Q: How does a small helical binder grip a surface where leucines and prolines lie among glycine-bearing loops and charged glutamates? That is the problem at this site on a putative cysteine dioxygenase.

The target sequence: MSIDLAPERSGSTTVERGSSGSAGAGTAVERGPAAYAAPGGTARPPLSPNALRRIVRDLAERPERWLHRVRLSAENRWYERLELAEDYEVWVISWLPGQSTGFHDHGGSRGAFTVALGELEELALAGPEHGLTVRRLSAGSERAFGPQYLHDVRNTAQGPAVTLHAYSPPLSEMSHYELRVGGLVKTSTEGAEQW

The starting minibinder, 85 residues long: MEKAEKIFDEMIKFLSENYPPTPKKMAKFVKNTMKLLDKKGDEELKKQAKQALKMMYKLLVNKYEKDNPEDAEKLKEYVEKILEF

In silico complex, binder last:
Amino acid sequence: MSIDLAPERSGSTTVERGSSGSAGAGTAVERGPAAYAAPGGTARPPLSPNALRRIVRDLAERPERWLHRVRLSAENRWYERLELAEDYEVWVISWLPGQSTGFHDHGGSRGAFTVALGELEELALAGPEHGLTVRRLSAGSERAFGPQYLHDVRNTAQGPAVTLHAYSPPLSEMSHYELRVGGLVKTSTEGAEQW
Amino acid sequence: MEKAEKIFDEMIKFLSENYPPTPKKMAKFVKNTMKLLDKKGDEELKKQAKQALKMMYKLLVNKYEKDNPEDAEKLKEYVEKILEF
């Protein structure tokens, strides 16, 4: 996925951090960013996938904080960053029917997302090279994952979808893959500078 | 898909401007949307719009079941007949 994750509007409203508990193409930049330090900070431990899941869950329960910002785009998935903190970031993404991410990783960041509206499918490899796992995700579904997770998220439904995503540390890069005989093949890497 | 985009955008706008809409306000929005779609005569667009309205309805039912179960029941009563669940 060659998606520019930078928000279209710089004045986006930030959401509360989940610290209380109460988630672009052809550029070949090889990077293992698990130890990537957050901007302006020391090497704080990343939030756990469960902490990120709670962040997106809590945010999904408060649509008044983000729903007014949601847009739809036929060109590509629409997305906007809702919050950027030292140790995590939060995005909202909308999906028209037929839109997808393609297979991608998260540059060593942990992640979580929830479906706030609509339905999506998530594809991930279940084994070393050959099995696909397909999950159907409906509104309220939550996914949380570790730093090495690869997946493809798709809107195969007939209506729009909106998802909320949290990452820790904030995304620094994203590699894209194609599924071929024998497994996933990395095809490009994007850096966060263009997001 | 551009026609569907516009309708989906209006649905998102309605939801954002009125969140959470009262059951009566939601029912009125659904009725007006379906009436407009009947006039257009595009059956695929109507099917896509109904699916999106159903998804918005599910979001609101979940909200009201937590916040005000009586309003959840009103929402079901007012909207399900229009969408023909």
């Amino acid at each position: 996925m060659s998606i520019d994750l930078a928000p279209e509007r710089s004045g986006s409203t930030t959401v509360e951090r989940g610290s209380s508990g109460s988630a672009g193409a052809g550029t070949a930049v090889e990077r293992g960013p698990a130890a990537y330090a957050a901007p302006g900070g020391t090497a704080r431990p990343p939030l756990s996938p469960n902490a990120l899941r709670r962040i997106v869950r809590d945010l999904a329960e408060r649509p008044e904080r983000w729903l007014h910002r949601v847009r739809l785009s036929a060109e590509n998935r629409w997305y906007e960053r809702l919050e950027l903190a030292e140790d995590y970031e939060v995005w909202v993404i909308s999906w028209l029917p037929g839109q997808s991410t393609g297979f991608h990783d998260h540059g060593g960041s942990r992640g979580a997302f929830t479906v706030a509206l609509g339905e999506l499918e998530e594809l991930a490899l279940a084994g070393p090279e050959h099995g696909l796992t397909v999950r159907r995700l409906s509104a309220g579904s939550e996914r949380a994952f570790g730093p090495q997770y690869l997946h493809d998220v798709r809107n195969t439904a007939q209506g729009p979808a909106v998802t909320l995503h949290a990452y820790s540390p904030p995304l620094s890069e994203m590699s894209h893959y194609e599924l071929r005989v024998g497994g996933l093949v990395k095809t490009s890497t994007e850096g966060a500078e263009q997001w | 898909m551009e026609k569907a985009e516009k309708i989906f955008d209006e649905m998102i706008k309605f939801l954002s401007e009125n969140y959470p809409p009262t059951p009566k306000k939601m029912a009125k929005f659904v009725k007006n949307t379906m009436k407009l779609l009947d006039k257009k005569g595009d059956e695929e667009l109507k099917k896509q719009a109904k699916q999106a309205l159903k998804m918005m309805y599910k979001l609101l039912v979940n909200k009201y079941e937590k916040d005000n179960p009586e309003d959840a029941e009103k929402l079901k009563e007012y909207v399900e007949k229009i969408l023909e669940f």

A: Its side chains must suit both the shape and the polarity of their surroundings. All structures and binding outcomes here are computed, not measured. Each variant is made from, and compared with, the best design so far, the incumbent.

Q: What comes of valine in place of the binder's Ile12, glutamate in place of Lys47 and alanine in place of Lys63?

A: Ile12, in helix 1, rests on target Val70; in helix 3, Lys47 meets target Gln158 and Lys63 grazes target Glu61. The variant ranks far lower, with no reliable bound arrangement. The blame cannot be divided among the three mutations.

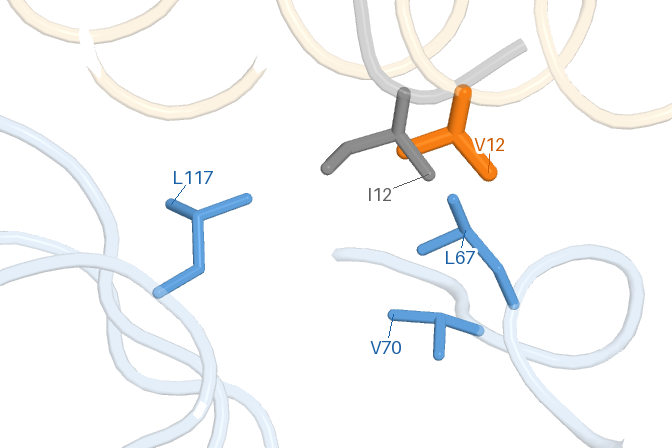
Valine (orange) in place of Ile12 (gray), with target Leu67, Val70 and Leu117 in blue. Only one of the repeated predictions is pictured each time, with dashes for its possible hydrogen bonds; the discussion ignores those that don't recur across predictions.

Q: And glycine in place of Leu59?

A: Leu59, in helix 3, only brushes target Ala116 and Leu117. The mutation is predicted to impair binding greatly. Glycine grazes target Ala139, and contacts elsewhere with target Ala74, Gln158 and Glu61 disappear. Glycine probably loosens the helix as well as removing nonpolar bulk.

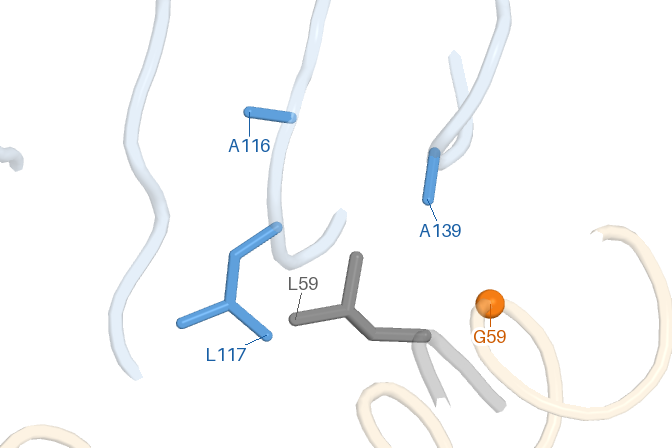
Glycine in place of Leu59, with target Ala116, Leu117 and Ala139.

Q: What about arginine in place of Tyr19?

A: Tyr19 sits in a binder loop, against target Pro63. This variant comes out far behind in the prediction and finds no dependable placement. A flexible, charged chain may be a poor substitute for a ring lying on proline.

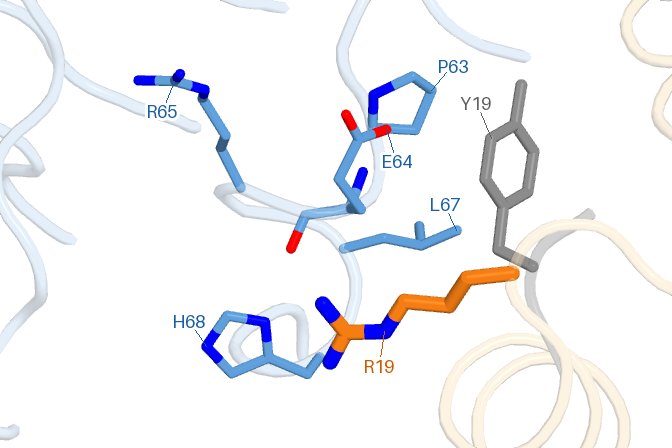
Arginine in place of Tyr19, overlaid on the incumbent's pose, with target Pro63, Glu64 and Leu67.

Q: How does leucine in place of Glu5 fare?

A: Glu5, in helix 1, lies against target Ala74 and Leu96. The mutation is predicted to improve binding and joins the incumbent. Leucine nestles against target Leu72 and Leu96, plausibly better company for hydrocarbon than for a carboxylate. Binder Lys58 also gains a salt bridge to target Glu119, and binder Leu59 settles onto target Leu117.

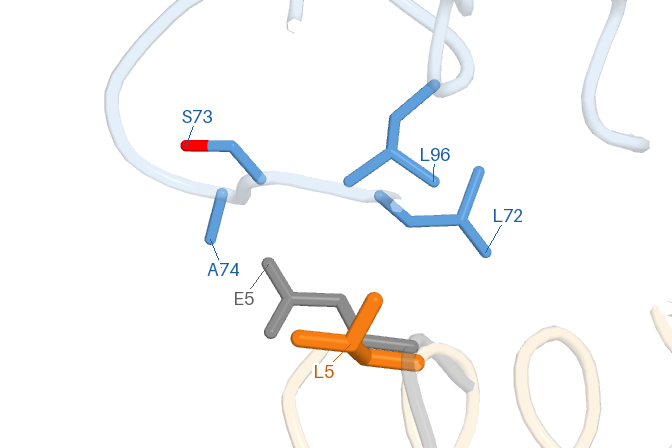
Leucine in place of Glu5, with target Leu72, Ala74 and Leu96.

Q: And isoleucine in place of Ser16?

A: Ser16, in helix 1, contacts target Leu67 and His68. The variant ranks far lower. Isoleucine keeps both partners, but binder Ile12 loses target Val70, suggesting that the larger, branched side chain nudges the helix away.

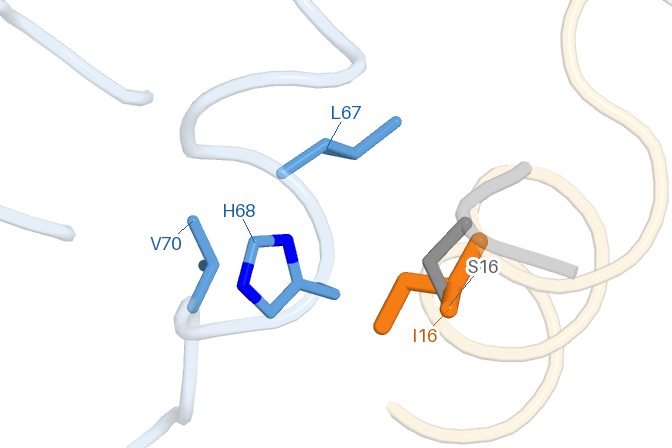
Isoleucine in place of Ser16, with target Leu67, His68 and Val70.

Q: What does isoleucine in place of Asp9 do?

A: Asp9, in helix 1, just reaches target Leu72. The variant comes out behind in the prediction, although isoleucine sits more fully against that leucine. The contacts do not explain the setback.

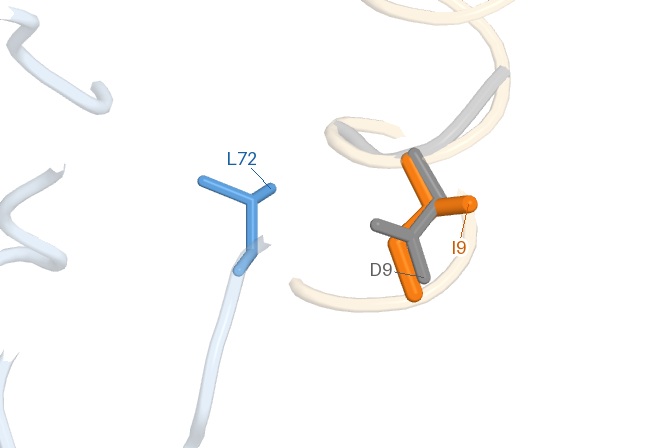
Isoleucine in place of Asp9, with target Leu72.

Q: And tryptophan in place of Phe8?

A: Phe8, in helix 1, covers target Leu96, Pro97, Gly159 and Pro160. The variant ranks about level, so phenylalanine stays. Tryptophan meets the same residues, and its larger ring system apparently adds nothing.

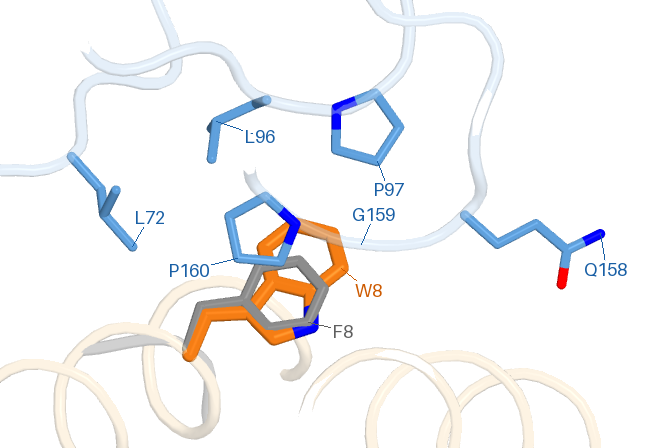
Tryptophan in place of Phe8, with target Leu96, Pro97, Gly159 and Pro160.

Q: What about valine in place of Gln51, arginine in place of Lys58 and phenylalanine in place of Lys63?

A: All lie in helix 3. Gln51 leans on target Gln158, Lys58 pairs with target Glu119, and Lys63 has no consistent partner. Together the mutations are predicted to impair binding. Valine retains Gln158 and phenylalanine finds no lasting contact, while arginine merely skims Glu119 and binder Leu59 slips from target Leu117. The lost salt bridge may contribute, but no mutation is isolated.

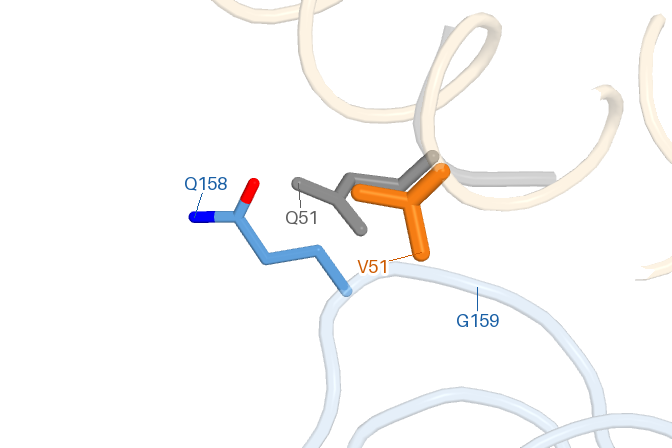
Valine in place of Gln51, with target Gln158 and Gly159.

Q: And methionine in place of Ala52, leucine in place of Met55 and tyrosine in place of Lys66?

A: Along helix 3, Ala52 grazes target Pro160, Met55 rests on target Leu117 and Gly118, and Lys66 forms a salt bridge with target Glu61. The variant ranks far lower and yields no trustworthy complex. Crowding or removal of the charge pair could be responsible.

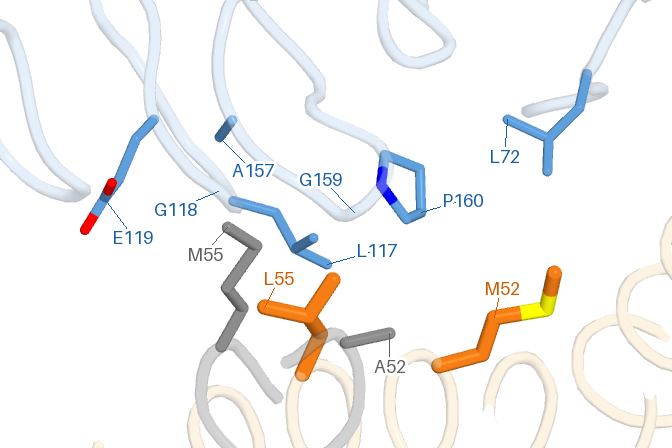
Leucine in place of Met55 and methionine in place of Ala52, with target Leu117, Gly118 and Pro160.

Q: How about asparagine in place of Gln48?

A: Gln48, in helix 3, lightly touches target Gln158. The variant ranks lower. Asparagine brushes target Gln158 and Gly159, and binder Lys58 loses its salt bridge to target Glu119. Shortening the side chain may subtly reseat the helix.

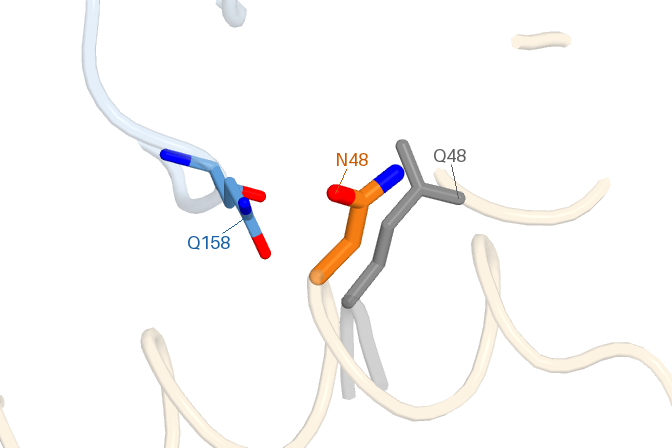
Asparagine in place of Gln48, with target Gln158.

Q: And asparagine in place of Met55?

A: Met55 lies across target Leu117 and Gly118. This variant comes out ahead in the prediction and becomes the incumbent. Asparagine keeps only Gly118, so contacts alone do not explain the gain. A compact amide may suit the exposed backbone of this target loop.

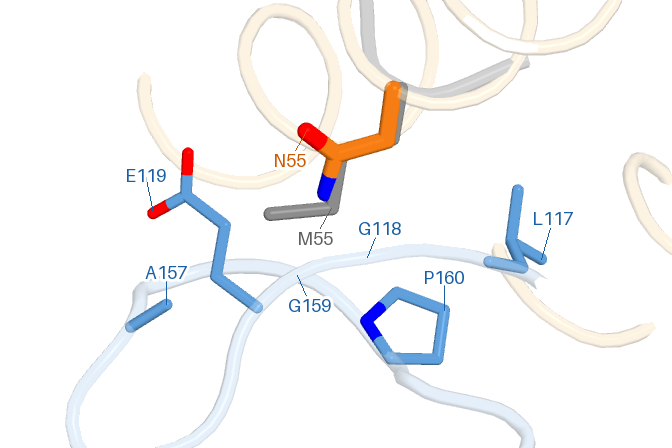
Asparagine in place of Met55, with target Leu117, Gly118 and Pro160.

Q: What comes of asparagine in place of Asp9, phenylalanine in place of Leu59 and leucine in place of Ile82?

A: Asp9 skims target Leu72, Leu59 skims target Ala116 and Leu117, and Ile82, in helix 4, has no regular target contact. The variant ranks higher, and all three mutations carry forward. Phenylalanine spreads over target Pro63, Leu67, Ala116 and Leu117, while contacts at positions 9 and 82 are unchanged. Binder Asn55 gains target Leu117 and a hydrogen bond to the backbone of target Pro160. Binder Lys63 hydrogen-bonds to the backbone of target Glu61, though binder Phe8 loses target Gly159. The ring plausibly fills a nonpolar hollow, but its share of the gain cannot be separated out.

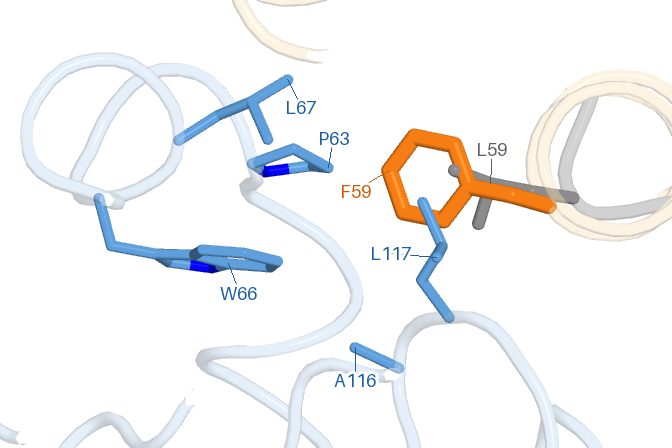
Phenylalanine in place of Leu59, with target Pro63, Leu67, Ala116 and Leu117.

Q: And lysine in place of Asn62?

A: Asn62, in helix 3, grazes target Ala139 and Gly140. Predicted binding is essentially unchanged, and the incumbent stands. Lysine grazes only Gly140, and binder Lys63 loses its backbone hydrogen bond. Position 62 seems peripheral.

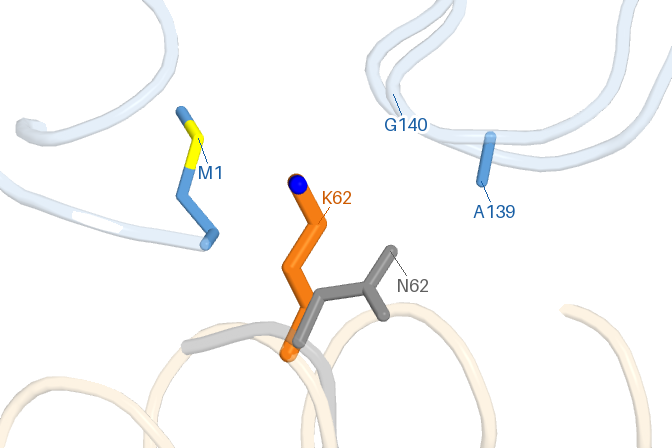
Lysine in place of Asn62, with target Ala139 and Gly140.

Q: What about leucine in place of Tyr19, serine in place of Lys47 and leucine in place of Asn55?

A: Tyr19 now covers target Pro63 and Leu67, and Lys47 meets target Gln158. Asn55 lies on target Leu117 and Gly118 and hydrogen-bonds to target Pro160. The combination is predicted to impair binding. Leu19 touches target Pro63 and Glu64, serine has no stable partner, and Leu55 meets target Gly118, Glu119 and Gly159 without the hydrogen bond. Binder Phe8 regains Gly159, but binder Ala52 and Phe59 lose target Pro160 and Leu67, respectively. The missing amide may matter, as may either other change.

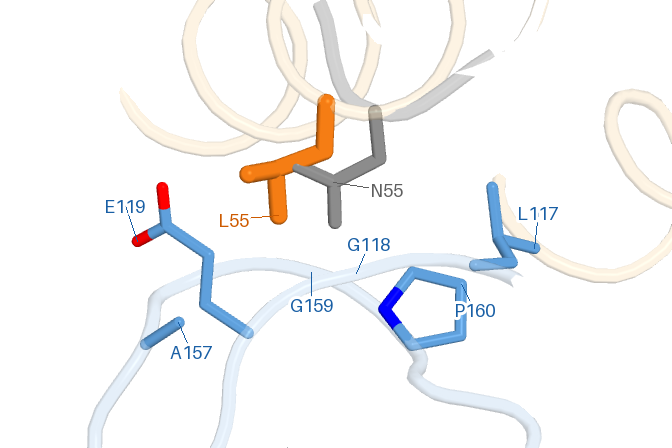
Leucine in place of Asn55, with target Gly118, Glu119, Gly159 and Pro160.

Q: And tyrosine in place of Leu5, glutamine in place of Tyr19 and tyrosine in place of Phe59?

A: Leu5 contacts target Leu72 and Leu96. Tyr19 and Phe59 share target Pro63 and Leu67, and Phe59 also covers target Ala116 and Leu117. The variant comes out far behind in the prediction. Tyr5 and Gln19 rest on target Leu72 and Glu64, respectively, and hydrogen-bond to their backbones. Tyr59 keeps only Leu117, and binder Asn55 loses both Leu117 and its hydrogen bond. The new polar bonds apparently cannot repay the lost nonpolar packing, though no single mutation can be blamed.

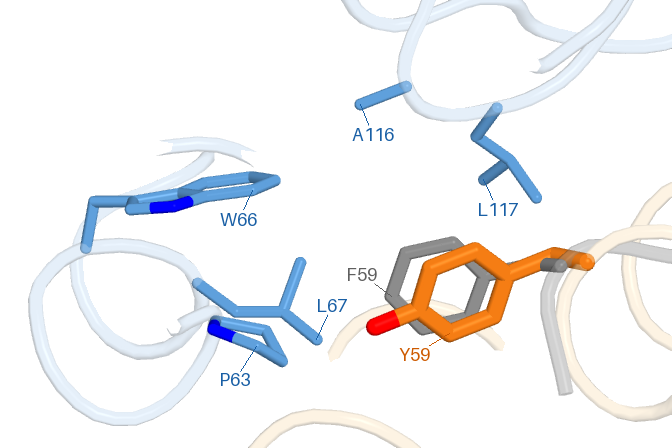
Tyrosine in place of Phe59, with target Pro63, Leu67, Ala116 and Leu117.

Q: Which design is best overall?

A: The one carrying Leu5, Asn9, Asn55, Phe59 and Leu82. It ranks far higher than the start, and its interface is predicted with confidence.

Its sequence: MEKALKIFNEMIKFLSENYPPTPKKMAKFVKNTMKLLDKKGDEELKKQAKQALKNMYKFLVNKYEKDNPEDAEKLKEYVEKLLEF

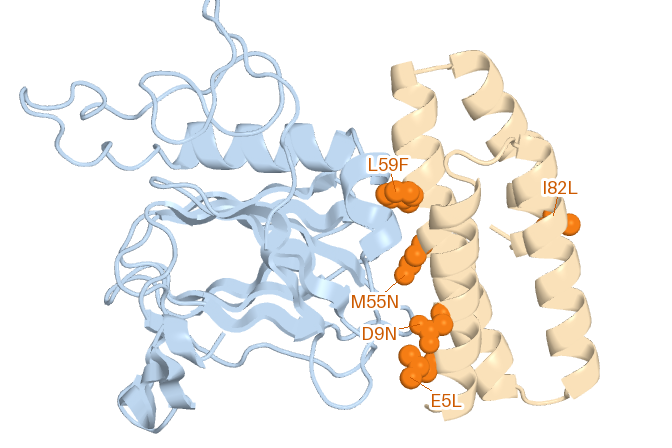
The final complex, with the target pale blue, the binder pale orange and the changed side chains as orange spheres.

Q: So what does this target want from a binder?

A: The predictions favor nonpolar side chains at binder positions 5, 8 and 12, covering target Val70, Leu72, Leu96, Pro97 and Pro160; either phenylalanine or tryptophan serves at 8. They favor a small serine at 16, and the rings of Tyr19 and Phe59 over target Pro63 and Leu67. At 55 they prefer asparagine, whose amide can reach the target's backbone. Polar binder residues complete the interface: Lys47, Gln48 and Gln51 around target Gln158, and Lys63 and Lys66 at target Glu61.

They disfavor glycine at binder position 59, arginine at 19, asparagine at 48 and isoleucine at 9 or 16, so extra hydrophobic bulk is no general remedy. Leucine at 55 and tyrosine at 59 are suspect too, but appear only alongside other mutations.